Q: The site on this GrpE protein homolog from flowering plants (Mesangiospermae) sets a highly charged helix beside strands with exposed hydrophobic side chains. How can a nanobody cover the greasy part while accommodating the charges next to it?

The target sequence is: MLQNFAKSLLDVADNLERASSVVKESFSKIDASKDSVGAVPLLKTLLEGVEMTEKLLLEVFRKFGVEKYDPTNEQFDPHRHHAVFQIPDASKPPGTVAVVLKPGYMLYNRIIRPAEVGEQQ

The starting nanobody is: QVQLVESGGGLVQAGGSLRLSCAASGRNIRISNAGWFRQAPGKEREIVGAINTFYGTTYYADSVRGRVTISRDYAQNTVYLQMNSLKPEDTAVYYCAARIPDLDVPDYDNPEDLYWGQGTQVTVSS

Folding the sequences together gives this model.
């Protein structure tokens, strides 16, 4: 089933995004002036390759109707959202999505992975 | 066996700072969604904030917003809670809870259940 193939590729997309995010965050802390072996330019080249691969995968996704889904401030719906944490009393109505911890994915109008969220109680 | 352990609690004066740690141990596992919670005497447990360690997305409860920061060290499999400008009302037992997927298993096959730490006491004196 094409939907199951797309679901299997979501881990690949997640891992590419994680790799680029973690390396960029750590890379900003590296003192390039103390890099005597030229590791910083190599890491930069690798990071650019990972980012381009991520961009190309997401572009292929978009071409075939697979898009990220961020339901911030939507009413909670267990078919579309997975509540990881319940968030106590806020100014917003109970049962809204207060924060998106991990975006979901859609295939056209169909949810293929629910978003991981904090739900307001 | 997978374990989740908090540390860094203690006694601190009002206005002070404290950094709590939450570390997971186990073979080929990683913390993903993690939350910090607290329970003051006679009160229900409440969320302080949350983080997704893969995306870096954070959430902070209104009662602590601007005074706390949640961060992670992905390589050390550790999540931190930095608390500043502490008030006596922050006195509580602090818990961390996290989903800890096995990296040898596709994410969709990993359990969604949360592991909980034992808690660490934070006491803020006036």
């Amino acid at each position: 089933m094409l939907q199951n193939f797309a679901k299997s590729l979501l881990d690949v997309a997640d891992n590419l995004e994680r790799a680029s995010s973690v390396v960029k965050e750590s890379f900003s802390k590296i003192d390039a002036s103390k890099d005597s072996v030229g590791a910083v330019p190599l890491l930069k080249t690798l990071l650019e390759g990972v980012e381009m691969t991520e961009k190309l995968l997401l572009e292929v996704f978009r071409k075939f109707g697979v898009e990220k889904y961020d339901p911030t401030n939507e009413q909670f719906d267990p078919h579309r959202h997975h509540a990881v944490f319940q968030i106590p009393d806020a100014s917003k109505p109970p049962g809204t999505v207060a924060v998106v911890l991990k975006p979901g994915y859609m295939l056209y109008n169909r949810i293929i992975r629910p978003a991981e969220v904090g739900e307001q109680q | 066996q997978v374990q989740l352990v908090e540390s860094g609690g203690g006694l601190v004066q009002a206005g002070g700072s404290l950094r709590l740690s939450c570390a997971a141990s186990g073979r080929n596992i990683r913390i993903s969604n993690a939350g910090w919670f607290r329970q003051a005497p006679g009160k229900e447990r409440e969320i302080v904030g949350a983080i997704n360690t893969f995306y870096g997305t954070t959430y902070y409860a209104d009662s602590v917003r601007g005074r706390v920061t949640i961060s992670r060290d992905y390589a050390q499999n550790t999540v931190y809670l930095q608390m500043n400008s502490l008030k006596p009302e922050d006195t509580a037992v602090y818990y961390c809870a996290a989903r800890i997927p096995d990296l040898d298993v596709p994410d969709y096959d990993n359990p969604e259940d949360l592991y909980w730490g034992q808690g660490t006491q934070v006491t803020v004196s006036s």

A: Its CDR2 initially spans both surfaces, reaching target D14, E17 and R18 on the helix and F85, I87, V99 and L101 on the strands. Numbering is sequential along each chain, with no antibody scheme. All structures and effects of edits here are computed predictions, not measurements. Each trial edits the baseline, the best design so far.

Q: Binder N33 in CDR1 rests on target V84 and L101 and hydrogen-bonds to E116, while binder Y108 in CDR3 grazes target S8. What does N33→G + Y108→G do?

A: It brings a large predicted loss, so the baseline stays. No reliable pose emerges. Glycine removes both side chains and loosens the backbone, either of which could be costly.

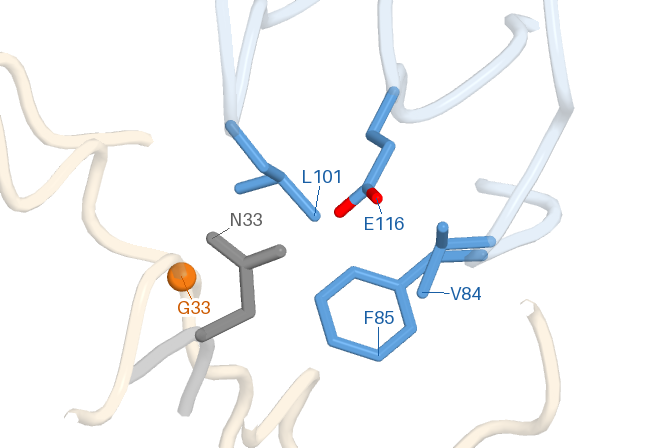
Binder N33→G is shown with the old side chain gray, the new residue orange, and target V84, F85, L101 and E116 blue. Here and below, any dashes link polar atoms that lie close in one sampled model; the text follows the consensus of the predictions, so the two can differ.

Q: In the binder's CDR2, A50 lies against target F85, and T58 brushes target V99. What about A50→Y + T58→I?

A: This is a far poorer predicted binder, and it is dropped. Its placement is uncertain, but tyrosine may be too bulky for the space alanine occupies.

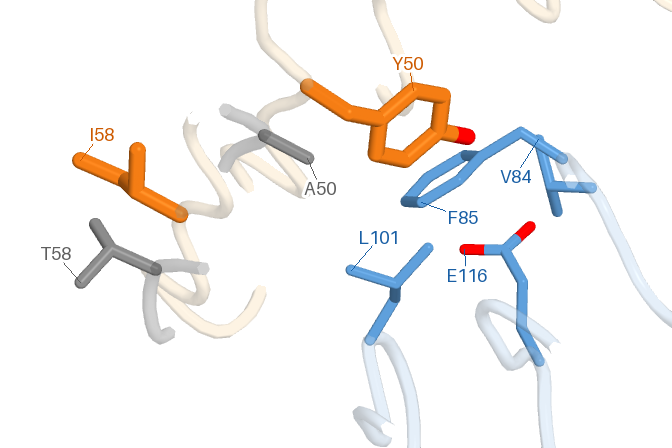
Binder A50→Y + T58→I is shown with target V84, F85, L101 and E116.

Q: Binder Y55 in CDR2 hydrogen-bonds to target D14 and touches E17, K102 and P103. Binder P106 in CDR3 just reaches target D11. How does Y55→S + P106→R fare?

A: It is predicted to bind more weakly and is not kept. There is no dependable pose to inspect. Serine may cover too little surface, or losing proline may relax CDR3.

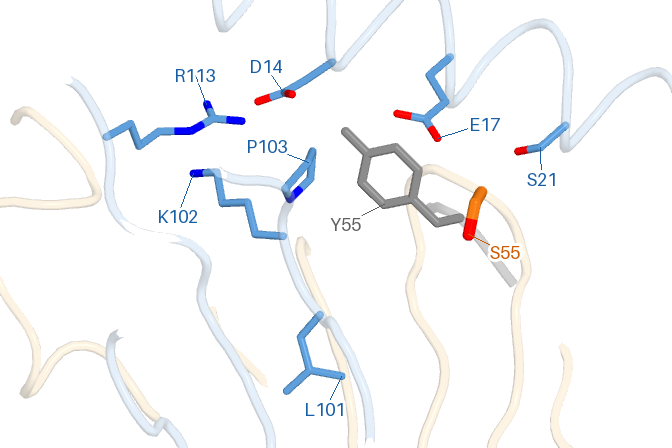
Binder Y55→S appears with target D14, E17, K102 and P103.

Q: And Y55→L + Y108→S, replacing that same CDR2 tyrosine and the one grazing target S8?

A: The pair gives a large predicted gain and becomes the baseline. Binder L55 lies against target D14, E17 and K102, and its backbone hydrogen-bonds to S21. Binder S108 makes no lasting contact. Elsewhere, binder F54 picks up target N15 and binder R99 engages target V84, though some contacts go, including that of binder N33 with target L101. Leucine plausibly fits the carbon stems of the charged side chains, but neither edit can take sole credit.

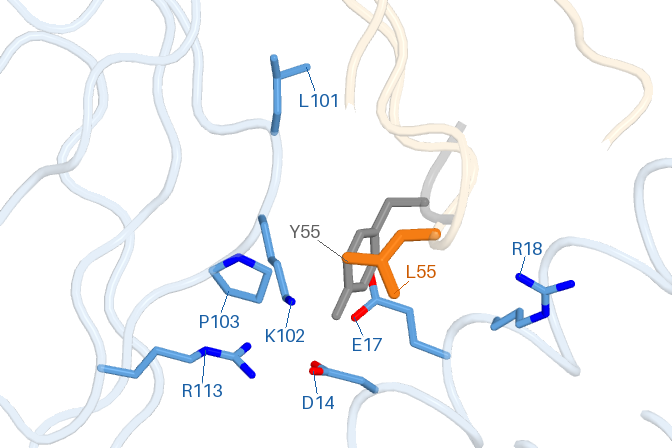
Binder Y55→L is drawn among target D14, E17, R18 and K102.

Q: Binder L55 now meets target D14, E17, S21 and K102, and its neighbor G56 skims S21. What follows from L55→V + G56→W?

A: Predicted binding is much weaker, and the baseline holds. Binder W56 reaches target S21 and V22, but V55 keeps only target E17. Valine may be too short, or tryptophan may distort a turn that needs glycine.

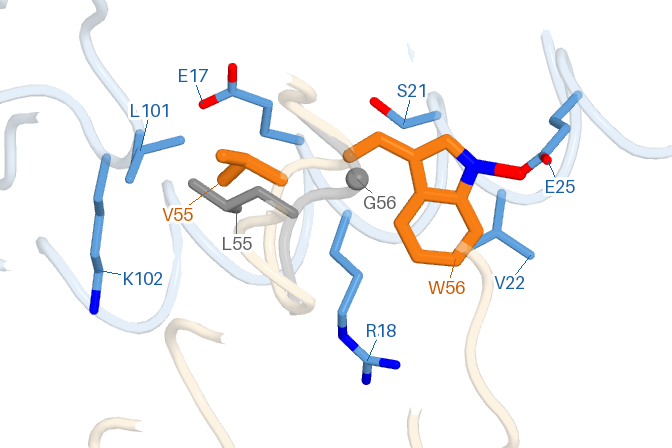
Binder L55→V + G56→W is shown with target E17, S21, V22 and K102.

Q: Binder N33 touches target V84 and F85 and hydrogen-bonds to E116. Binder R99 in CDR3 leans on target V84 and bonds to its backbone. What does N33→H + R99→Y do?

A: Predicted binding is essentially unchanged, so the pair is not adopted. Both hydrogen bonds survive, binder H33 adds packing against target L101 and E116, and binder Y99 adds target F85. The rings seem to be workable substitutes, though the extra contact brings no evident benefit.

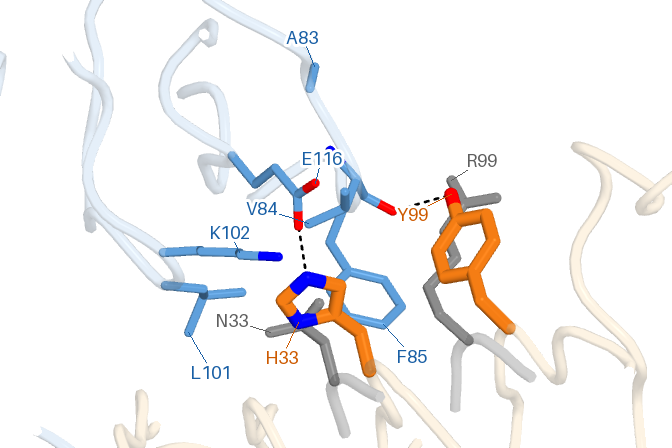
Binder N33→H + R99→Y appears with target V84, F85, L101 and E116.

Q: Binder A50 sits against target F85 and L101, and binder N52, also in CDR2, against L101. What about A50→I + N52→D?

A: That is a predicted loss, leaving the baseline in place. Binder I50 adds target V99, and D52 still meets target L101. However, binder N33 loses its bond to target E116, and binder L55 loses target D14 and K102. Added bulk or a partly buried charge may unsettle these neighbors.

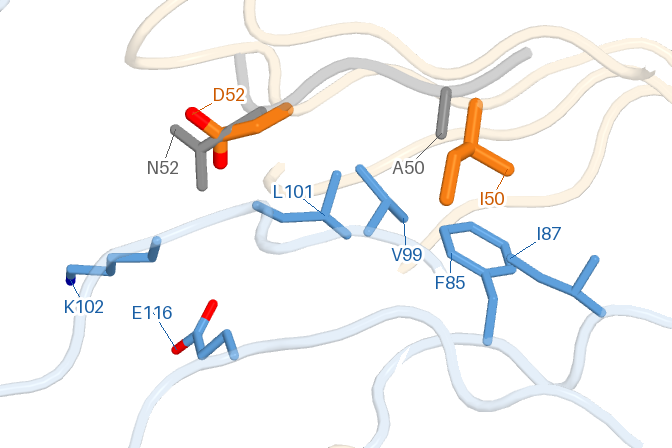
Binder A50→I + N52→D is drawn with target F85, V99 and L101.

Q: Binder G35 in CDR1 lightly touches target F85. How does G35→E + L55→M fare, which also replaces the leucine against target D14, E17 and K102?

A: It is predicted to bind far more weakly and is discarded. With no trustworthy pose, one can only suspect that glutamate puts bulk and charge too near the hydrophobic strand surface.

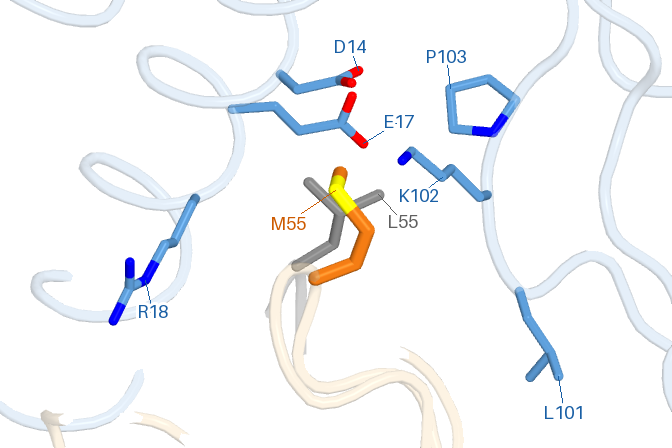
Binder L55→M is shown with target D14, E17 and K102.

Q: Binder F54 in CDR2 covers target D14, N15 and R18, next to the leucine on the same helix. What happens with F54→P + L55→I?

A: A large predicted loss rules the pair out. Binder P54 only skims target E17, R18 and S21, while binder I55 meets target E17 and P103. Losing the aromatic ring and constraining the backbone probably spoil the loop's fit to the helix.

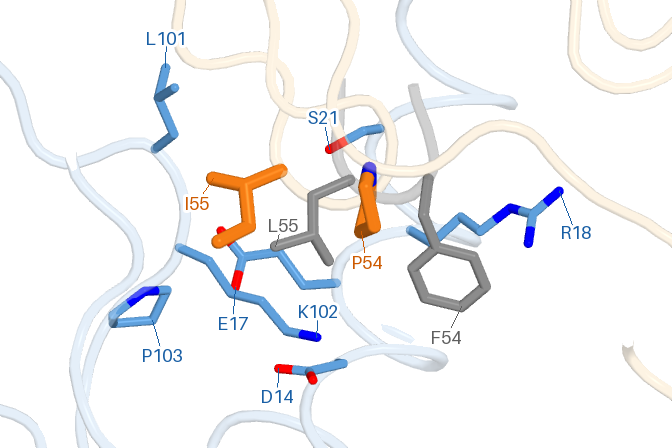
Binder F54→P + L55→I appears with target D14, E17, R18, S21 and P103.

Q: What about N33→P + L55→I, changing the asparagine bonded to target E116 and the leucine against target D14, E17 and K102?

A: The result is a much poorer predicted binder, also set aside. It has no convincing placement. Proline cannot donate asparagine's hydrogen bond and may bend CDR1, though isoleucine could contribute too.

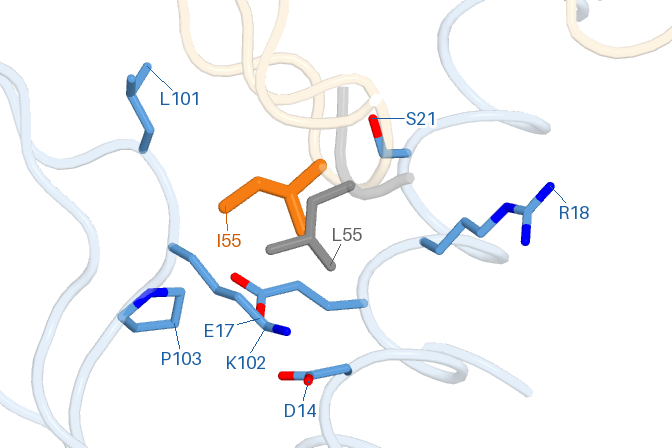
Binder L55→I is drawn with target D14, E17, K102 and P103.

Q: L55→M + R99→I changes that leucine along with the arginine bonded to the backbone of target V84. How does it compare?

A: It is predicted to bind more weakly, so the baseline stands. Binder M55 keeps target D14, E17 and K102 but lacks the backbone bond to S21. Binder I99 touches target V84 without a hydrogen bond. The missing bonds may explain the decline, since the packing largely remains.

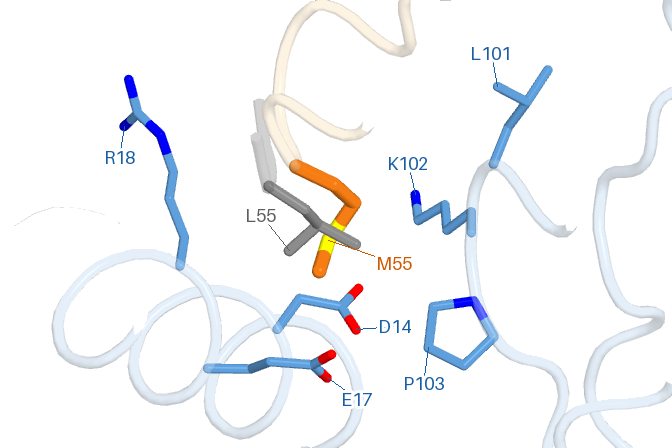
Binder L55→M appears among target D14, E17, R18 and K102.

Q: Binder N52 rests on target L101, while binder L55 bridges the helix and target K102. What does N52→A + L55→N do?

A: It causes a large predicted loss and is not carried forward. The pose shifts: binder A52 still meets target L101, N55 keeps only target E17, and binder F54 trades target D14 and N15 for E17 and S21. The original pair may help hold CDR2 in register.

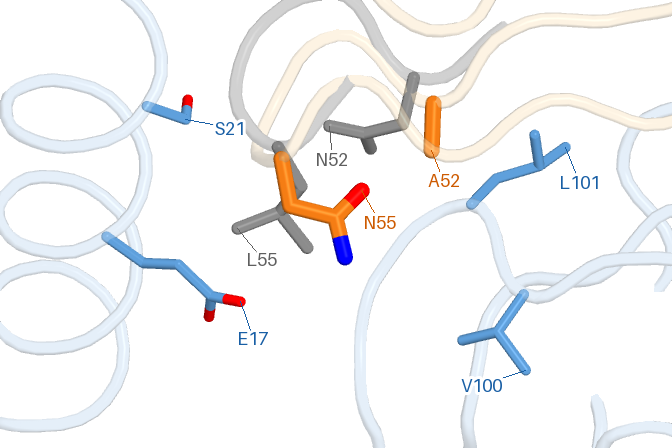
Binder N52→A + L55→N is shown with target E17, S21 and L101, with the old binder laid onto the new pose.

Q: And A50→S + N52→S, at the binder positions lying over target F85 and L101?

A: Predicted binding falls sharply, and the baseline is retained. No clear pose is available to explain it. Small hydroxyl groups may be a poor cover for this hydrophobic patch.

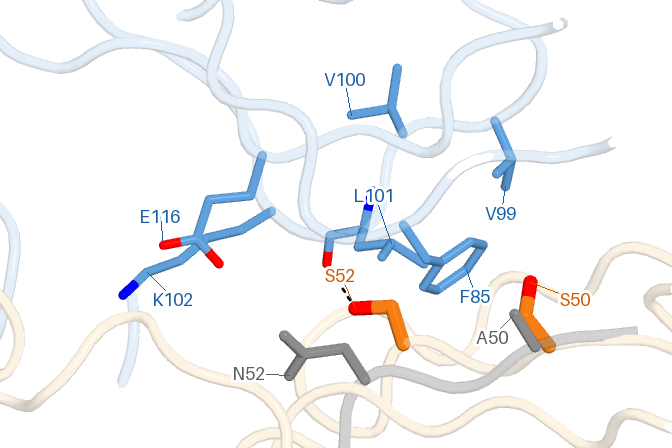
Binder A50→S + N52→S is drawn with target F85, V99 and L101.

Q: Binder N33 bonds to target E116, and binder R99 to the backbone of target V84. What comes of N33→R + R99→Y?

A: This design is predicted to bind much more weakly and is dropped. Binder R33 forms a salt bridge with target E116 but leaves V84 and F85, while binder Y99 behaves as before. The earlier histidine version differs only at position 33, so the drop from it traces to arginine. Pairing charges apparently cannot replace the fit against the strand.

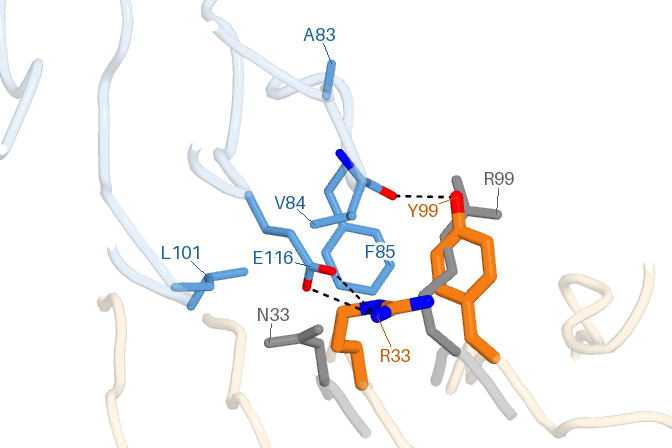
Binder N33→R + R99→Y appears with target V84, F85 and E116.

Q: How about N33→D + L55→H, altering the binder's contacts with target V84, F85 and E116 on one side and D14, E17 and K102 on the other?

A: The predicted loss is large, and neither edit is kept. Binder D33 retains target V84 but sets a negative charge near E116. Binder H55 hydrogen-bonds to target E17 and touches K102 and P103, leaving D14. Repulsion is a likely factor, though the histidine's share is unknown.

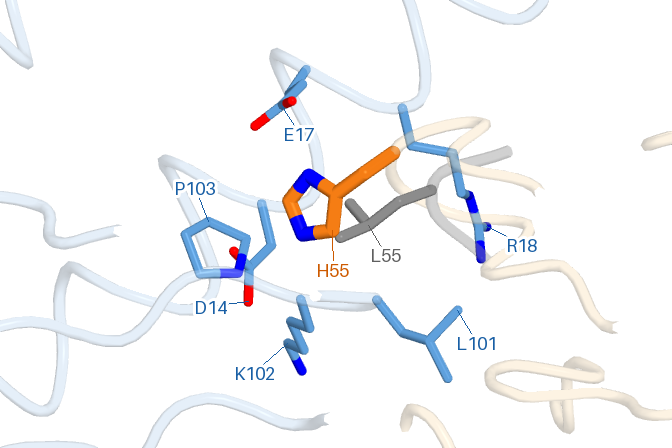
Binder L55→H is shown with target D14, E17, K102 and P103.

Q: Binder N110 in CDR3 has no consistent target contact, while N33 meets target V84, F85 and E116. What does N33→Y + N110→L do?

A: It yields a predicted gain and becomes the baseline. Binder Y33 keeps the hydrogen bond to target E116 and spreads over V84, F85, L101 and E116. Binder Q76 gains a bond to target R18, and binder E112 no longer sits near the like-charged target E116. Tyrosine plausibly suits this spot by combining a broad ring with a polar tip. Binder L110 has no stable contact, but an indirect contribution remains possible.

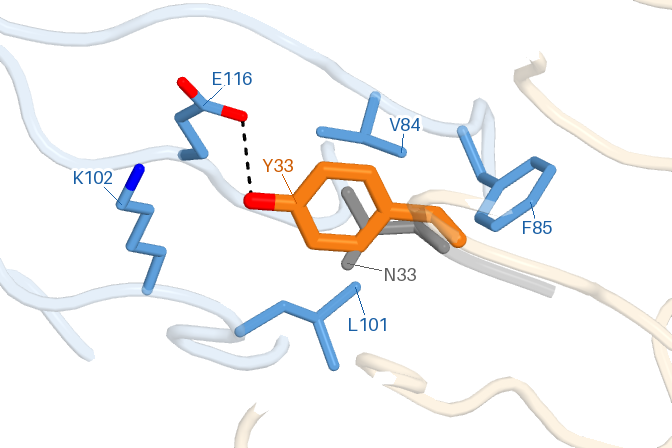
Binder N33→Y is drawn with target V84, F85, L101 and E116.

Q: Which design is best overall?

A: The one carrying N33→Y + Y55→L + Y108→S + N110→L. It is a far better predicted binder than the start, with moderate confidence in its modelled interface.

Its sequence is: QVQLVESGGGLVQAGGSLRLSCAASGRNIRISYAGWFRQAPGKEREIVGAINTFLGTTYYADSVRGRVTISRDYAQNTVYLQMNSLKPEDTAVYYCAARIPDLDVPDSDLPEDLYWGQGTQVTVSS

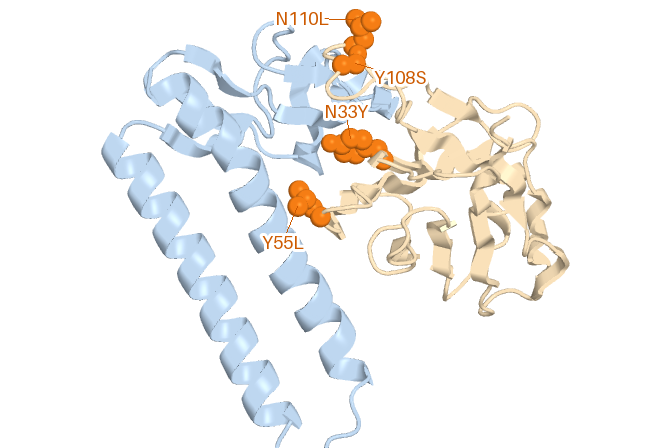
The whole final complex shows the target in pale blue and the binder in pale orange, with side chains that differ from the start as orange spheres.

Q: What does this target want from a binder?

A: On the strands, the predictions favor a ring that can hydrogen-bond at binder position 33, covering target V84, F85 and L101 while reaching E116. Around it, they favor keeping the binder's small G35 and A50, its N52 against target L101, and a donor at 99 for the backbone of target V84. Binder I47, T57, Y59 and L114 complete this cover but are untested.

On the helix, they favor the binder's aromatic F54 and aliphatic L55, followed by G56. Charged target residues offer packing surface as well as charge.

Designs fare worse in the predictions with charge, glycine or proline at binder position 33, bulk or polarity at 50, or the tested replacements for L55. Because the edits come in pairs, most of these single-position preferences remain inferences.